The target was the urease accessory protein UreE from Staphylococcus epidermidis: MIIEEIQGNIANLSQDEKQKHVEKVYLENSDLVKRIQRVKTDHGNEIGIRLKQPIDLQYGDILYQDDTNMIIVDVNSEDLLVIKPRNLKEMGDIAHQLGNRHLPAQFTETEMLIQYDYLVEDLLKELGIPYSHEDRKVNQAFRHIGHSHD

The starting design was a 92-residue minibinder: SEPVRFARLLAEYVDRLVKSKDPGEQREYAQNALKYLQELLAAGVEDMSLKSRLERLLRKFSAAGSLEAFVYVAQNSLRFAKKAYSKYRAAQ

The site on UreE combined acidic residues (E28, E78, D79, D117, D135), a polar loop (N76, S77) and several aromatic rings (Y26, Y116, Y118, H133). The binder faced it with helices 3 and 4. Every verdict on binding rests on a predicted interface: structures and outcomes alike were computed, not measured. Each trial edited the baseline, meaning the best binder up to that point.

In trial 1, S49→L replaced a helix 3 serine that hydrogen-bonded to target N76. Under this edit, predicted affinity fell steeply. No reliable pose emerged, perhaps because leucine offered the polar loop bulk without a hydrogen bond.

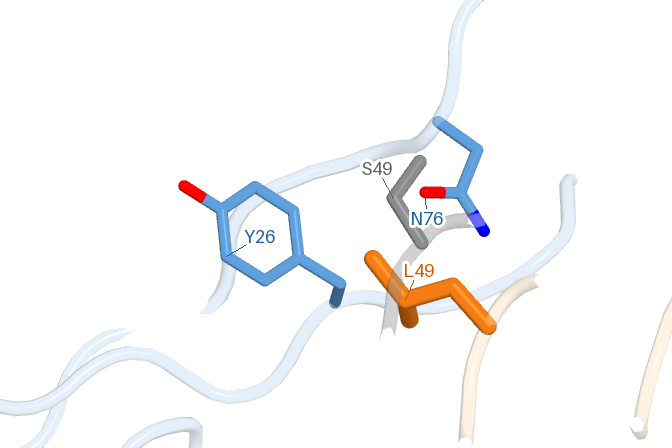
S49→L near target Y26 and N76, with the old side chain gray, the new one orange and target residues blue. The close-ups each come from a single predicted structure, whose polar contacts are dashed; a bond that most other predictions lack is treated as absent in the text.

Trial 2 made N76→M on binder helix 4, where the asparagine hydrogen-bonded to the backbone of target Y118. Introducing methionine brought a large decline in predicted binding. The binder's placement became uncertain, suggesting that the short amide had served as an anchor.

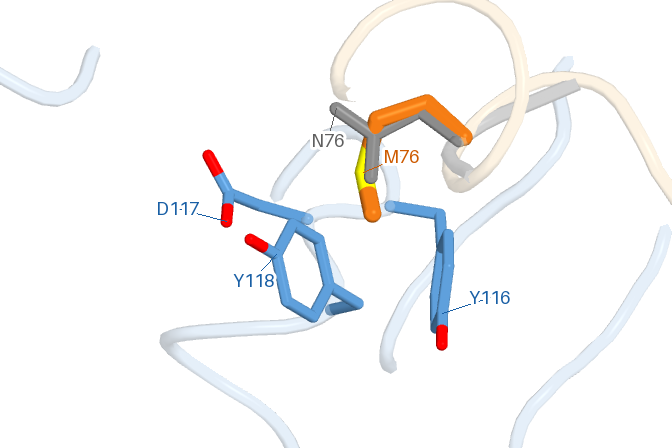
N76→M overlaid on the earlier pose, beside target Y116, D117 and Y118.

Trial 3 paired R53→A with K83→S. Binder R53 grazed target E28, S77, D79 and D135, while binder K83 formed a salt bridge with that last aspartate. Computed against the baseline, the outcome was strongly negative. The complex was poorly defined, plausibly because two positive charges had left an acidic surface, though neither edit was tested alone.

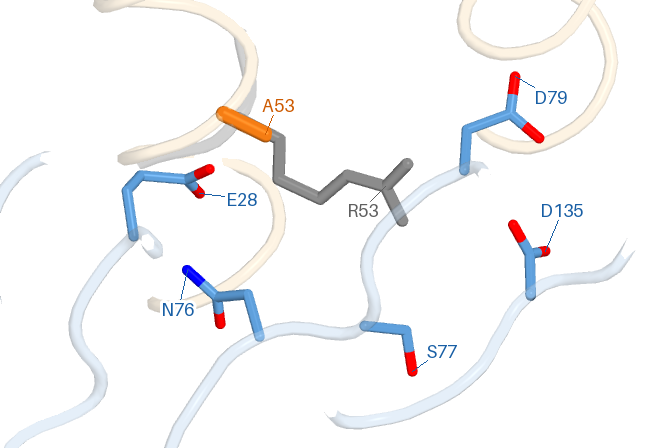
R53→A overlaid on the earlier pose, near target E28, S77, D79 and D135.

Trial 4 combined S52→K and R56→Q on helix 3. Both original residues brushed target E28, and the serine also brushed target N76. Under the pair, modelled affinity dropped sharply, leaving no dependable pose. Lysine may have crowded the loop, but the two effects could not be separated.

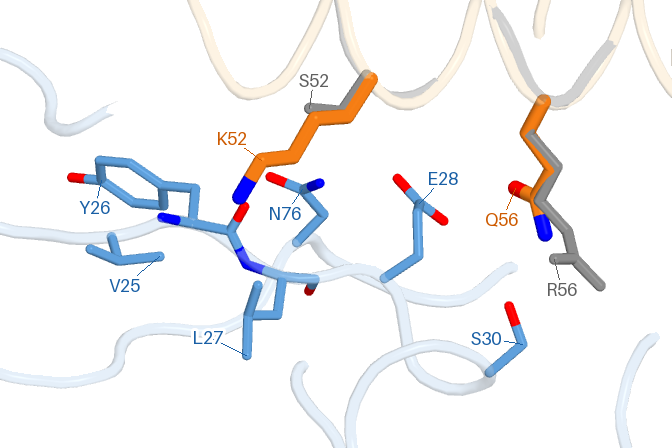
S52→K and R56→Q overlaid on the earlier pose, near target Y26, E28 and N76.

In trial 5, Q75→K changed a helix 4 glutamine that rested against target Y118. Introducing lysine gave a large improvement in predicted binding and a new baseline. It lay against the same ring, so the contacts did not explain the gain, although added positive charge may have suited the acidic site.

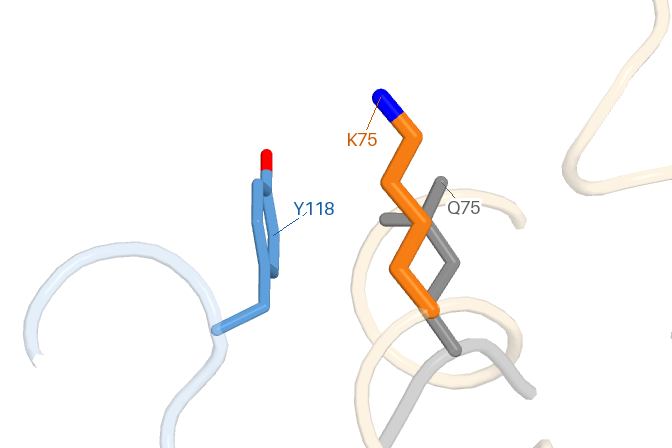
Q75→K beside target Y118.

Trial 6 joined Y72→G to N76→K. Binder Y72 hydrogen-bonded to target D117 and leaned on target Y118 and L119; binder N76 met target Y116 and the Y118 backbone. The computed comparison was heavily unfavorable, and the binder could not be placed reliably. Losing a ring and an amide together probably undermined this part of helix 4.

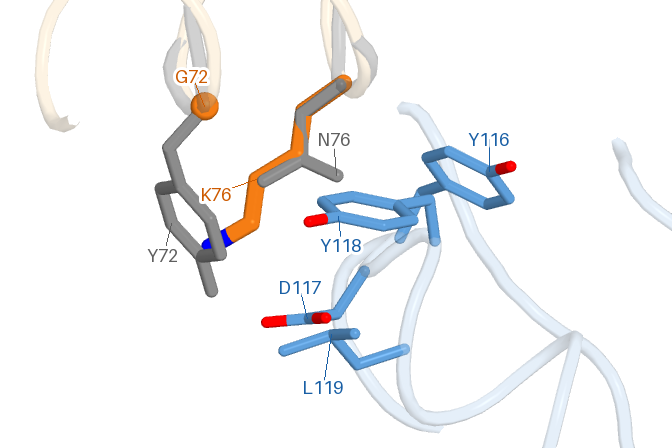
Y72→G and N76→K overlaid on the earlier pose, against target Y116 through L119.

Trial 7 tested R79→H on helix 4, where arginine formed salt bridges with target D79 and D135 and touched target H133. Under this edit, predicted affinity hardly moved, and the baseline stood. Histidine kept only the ring contact, while binder R53 gained contacts with target S77 and binder R56 settled against target E28, possibly compensating for the lost bridges.

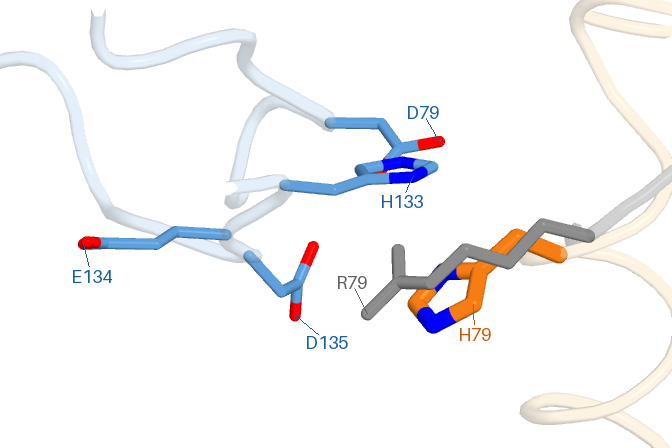
R79→H near target D79, H133 and D135.

In trial 8, K83→R exchanged the lysine paired with target D135. Introducing arginine produced no appreciable shift in predicted binding, and it was not kept. The salt bridge survived, though binder Y72 lost contact with target L119. Either cation apparently served here.

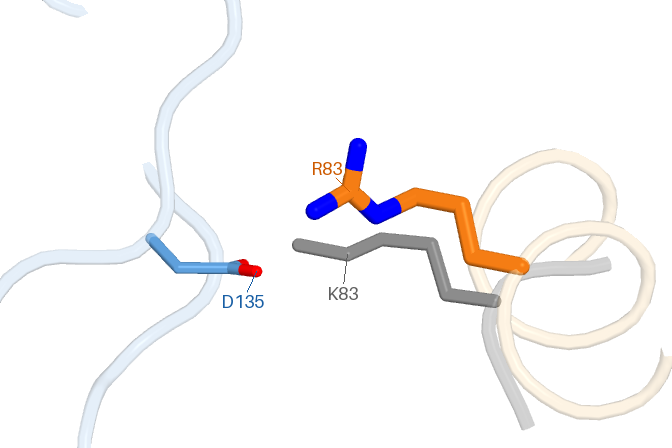
K83→R beside target D135.

Trial 9 made R56→K, replacing an arginine that in this baseline bridged to target E28 and E78. Computed against the baseline, the outcome was flat, so arginine stayed. Lysine only skimmed the two glutamates, a loss perhaps offset by a hydrogen bond from binder S52 to target E28 and packing of binder Y72 against target D117.

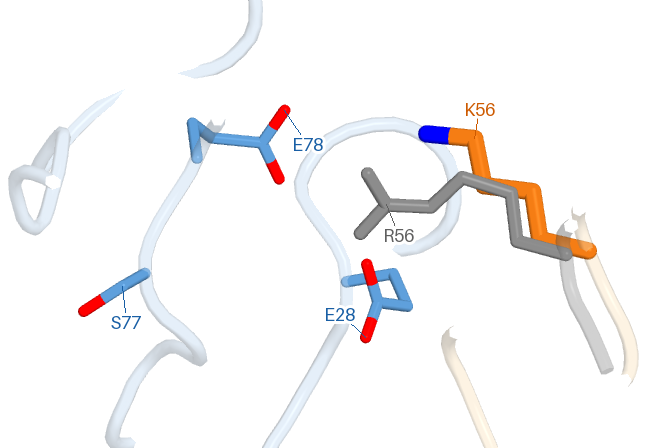
R56→K near target E28, S77 and E78.

Trial 10 combined R56→N and N76→Y, changing the arginine paired with target E28 and E78 and the asparagine held against target Y116 and Y118. Under these edits, expected affinity fell far. No trustworthy pose remained; lost charge, a ring too large for the asparagine's place, or both could have been responsible.

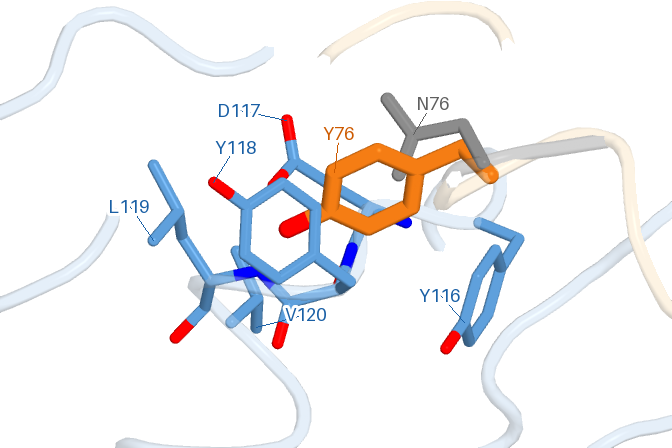
N76→Y overlaid on the earlier pose, against target Y116 through V120.

Trial 11 paired N76→K with R79→N. The original residues engaged target Y116 and Y118, and target D79, H133 and D135, respectively. Introducing both edits led to a marked decline in predicted binding and an unresolved pose. Since the binder had already tolerated losing R79, suspicion fell more on position 76, without proof.

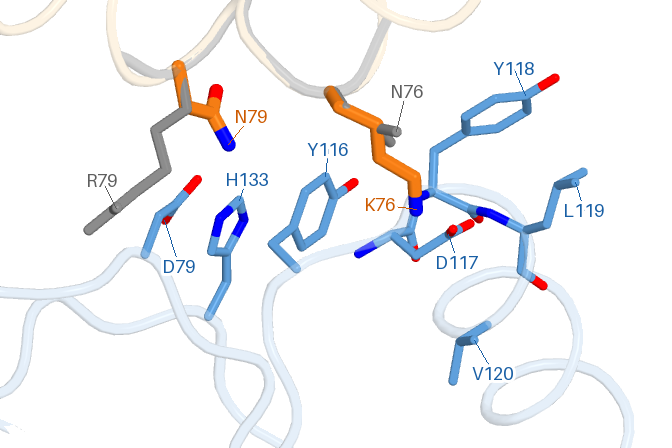
N76→K and R79→N overlaid on the earlier pose, near target D79, Y116, Y118 and H133.

Trial 12 altered the same contacts with N76→W and R79→N. The computed outcome was strongly negative, with no credible placement. Tryptophan, like lysine, probably could not reproduce the amide's bond to the target backbone, although the second edit again clouded the interpretation.

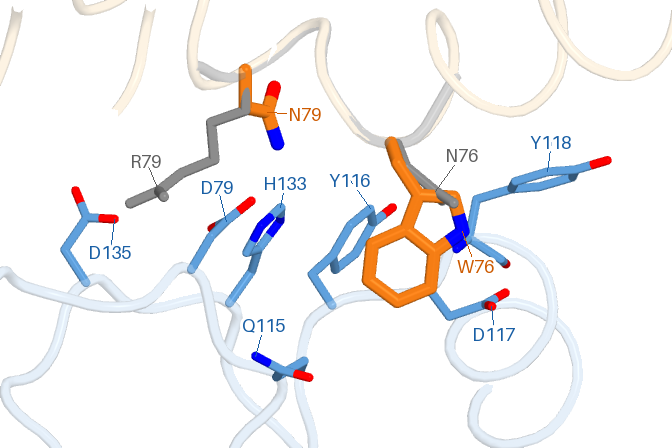
N76→W and R79→N overlaid on the earlier pose, near target D79, Y116, Y118 and H133.

In trial 13, R56→Q and R79→Y replaced the arginines that bridged to target E28 and E78 and to target D79 and D135. Under the pair, predicted affinity stayed about level, and neither edit was retained. Glutamine lay against target E28, and tyrosine against target D79 and H133. Neighbors seemed to compensate: binder R59 gained a salt bridge to target E28, and binder R53 a hydrogen bond to the backbone of target S77.

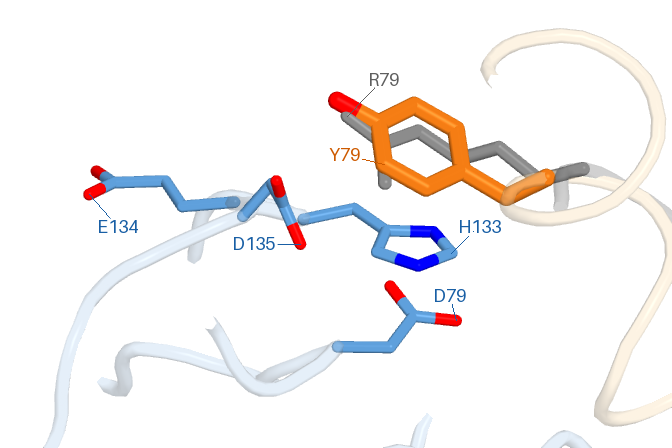
R79→Y near target D79, H133 and D135.

Trial 14 combined S52→N with R79→H. The serine lightly touched target E28 and N76, while the arginine engaged target D79, H133 and D135. Introducing the pair improved predicted binding, and both edits entered the baseline. Binder N52 packed against target N76 and hydrogen-bonded to it, while binder H79 rested on target H133. Binder R53 gained bonds to target S77 and D79, and binder R56 gave up its bridge to target E78 while packing against target E28. Because R79→H alone had been neutral, the longer reach of the asparagine probably supplied the gain, at least alongside histidine.

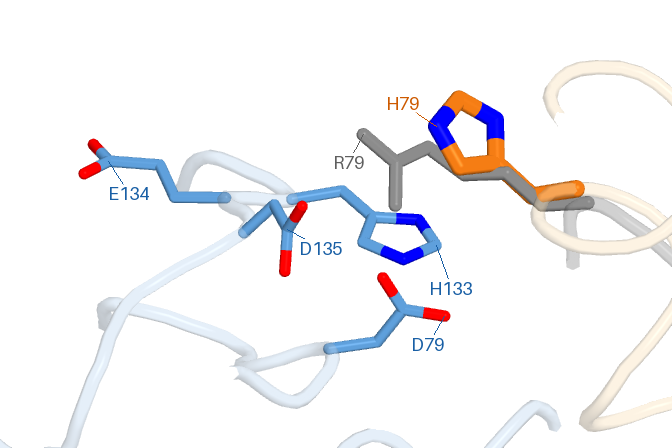
R79→H beside target D79, H133, E134 and D135.

Trial 15 made R59→N on helix 3, where arginine formed a salt bridge with target E28. Computed against the baseline, the outcome was negative. Asparagine made no lasting target contact, presumably lacking both the length and the charge to hold the glutamate.

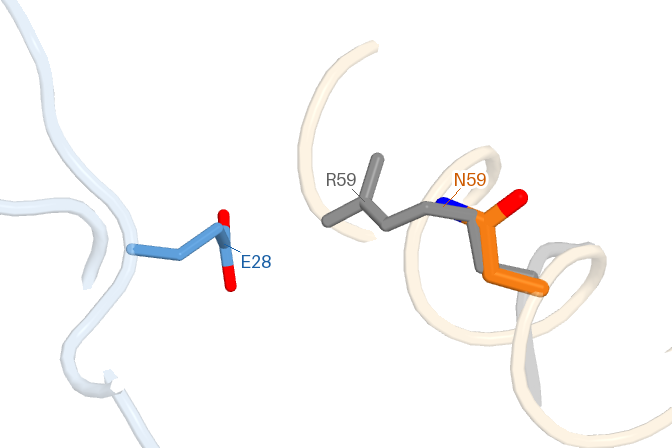
R59→N near target E28.

In trial 16, R53→D replaced an arginine that now hydrogen-bonded to target S77 and bridged to target D79 and D135. Under this edit, modelled affinity plunged. No reliable pose was found, as would be expected if the new carboxylate repelled the two aspartates.

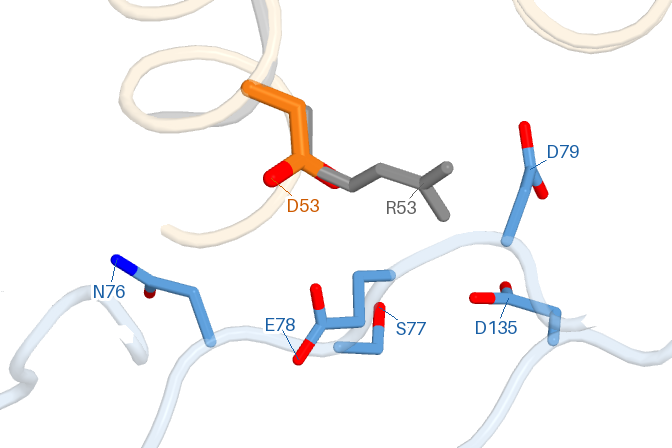
R53→D overlaid on the earlier pose, near target S77, E78, D79 and D135.

Trial 17 tested S49→N, at a serine that by then only grazed target S77. Introducing asparagine improved predicted binding, and the edit was kept. It hydrogen-bonded to both the backbone and the side chain of target S77. Binder R53 also gained packing against target E78, and binder H79 a hydrogen bond to target D79. Asparagine is close to leucine in shape, so the contrast with trial 1 suggested that polarity mattered here, although the baselines differed.

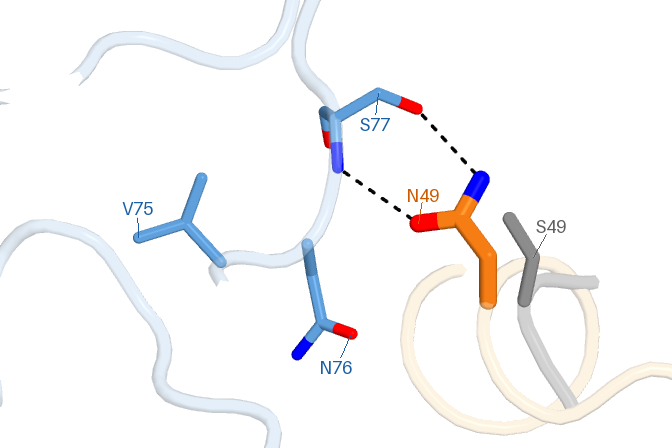
S49→N near target V75, N76 and S77.

The best design carried S49→N, S52→N, Q75→K and R79→H, and was predicted to bind far better than the start: SEPVRFARLLAEYVDRLVKSKDPGEQREYAQNALKYLQELLAAGVEDMNLKNRLERLLRKFSAAGSLEAFVYVAKNSLHFAKKAYSKYRAAQ

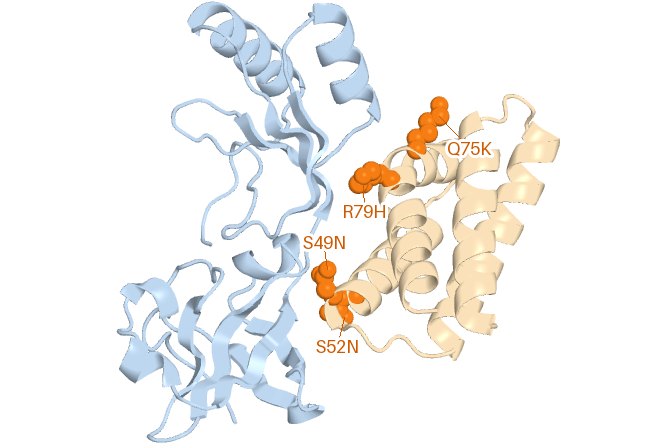
The final complex, with the target pale blue, the binder pale orange and side chains that differ from the start as orange spheres.

On binder helix 3, the predictions favored asparagines at 49 and 52 to hydrogen-bond with target S77 and N76, followed by long cations: arginine at 53 for target D79 and D135, and at 59 for target E28. On helix 4, they favored lysine at 75 against target Y118 and asparagine at 76 for that residue's backbone. Tyrosine at 72 and a cation at 83 flanked these contacts, though each was removed only alongside another edit.

Binder positions 56 and 79 were more permissive, apparently because neighbors could make up for lost salt bridges. The predictions disfavored leucine at 49, an acid at 53, a short neutral residue at 59, and every tested variant that put a larger side chain in place of binder N76.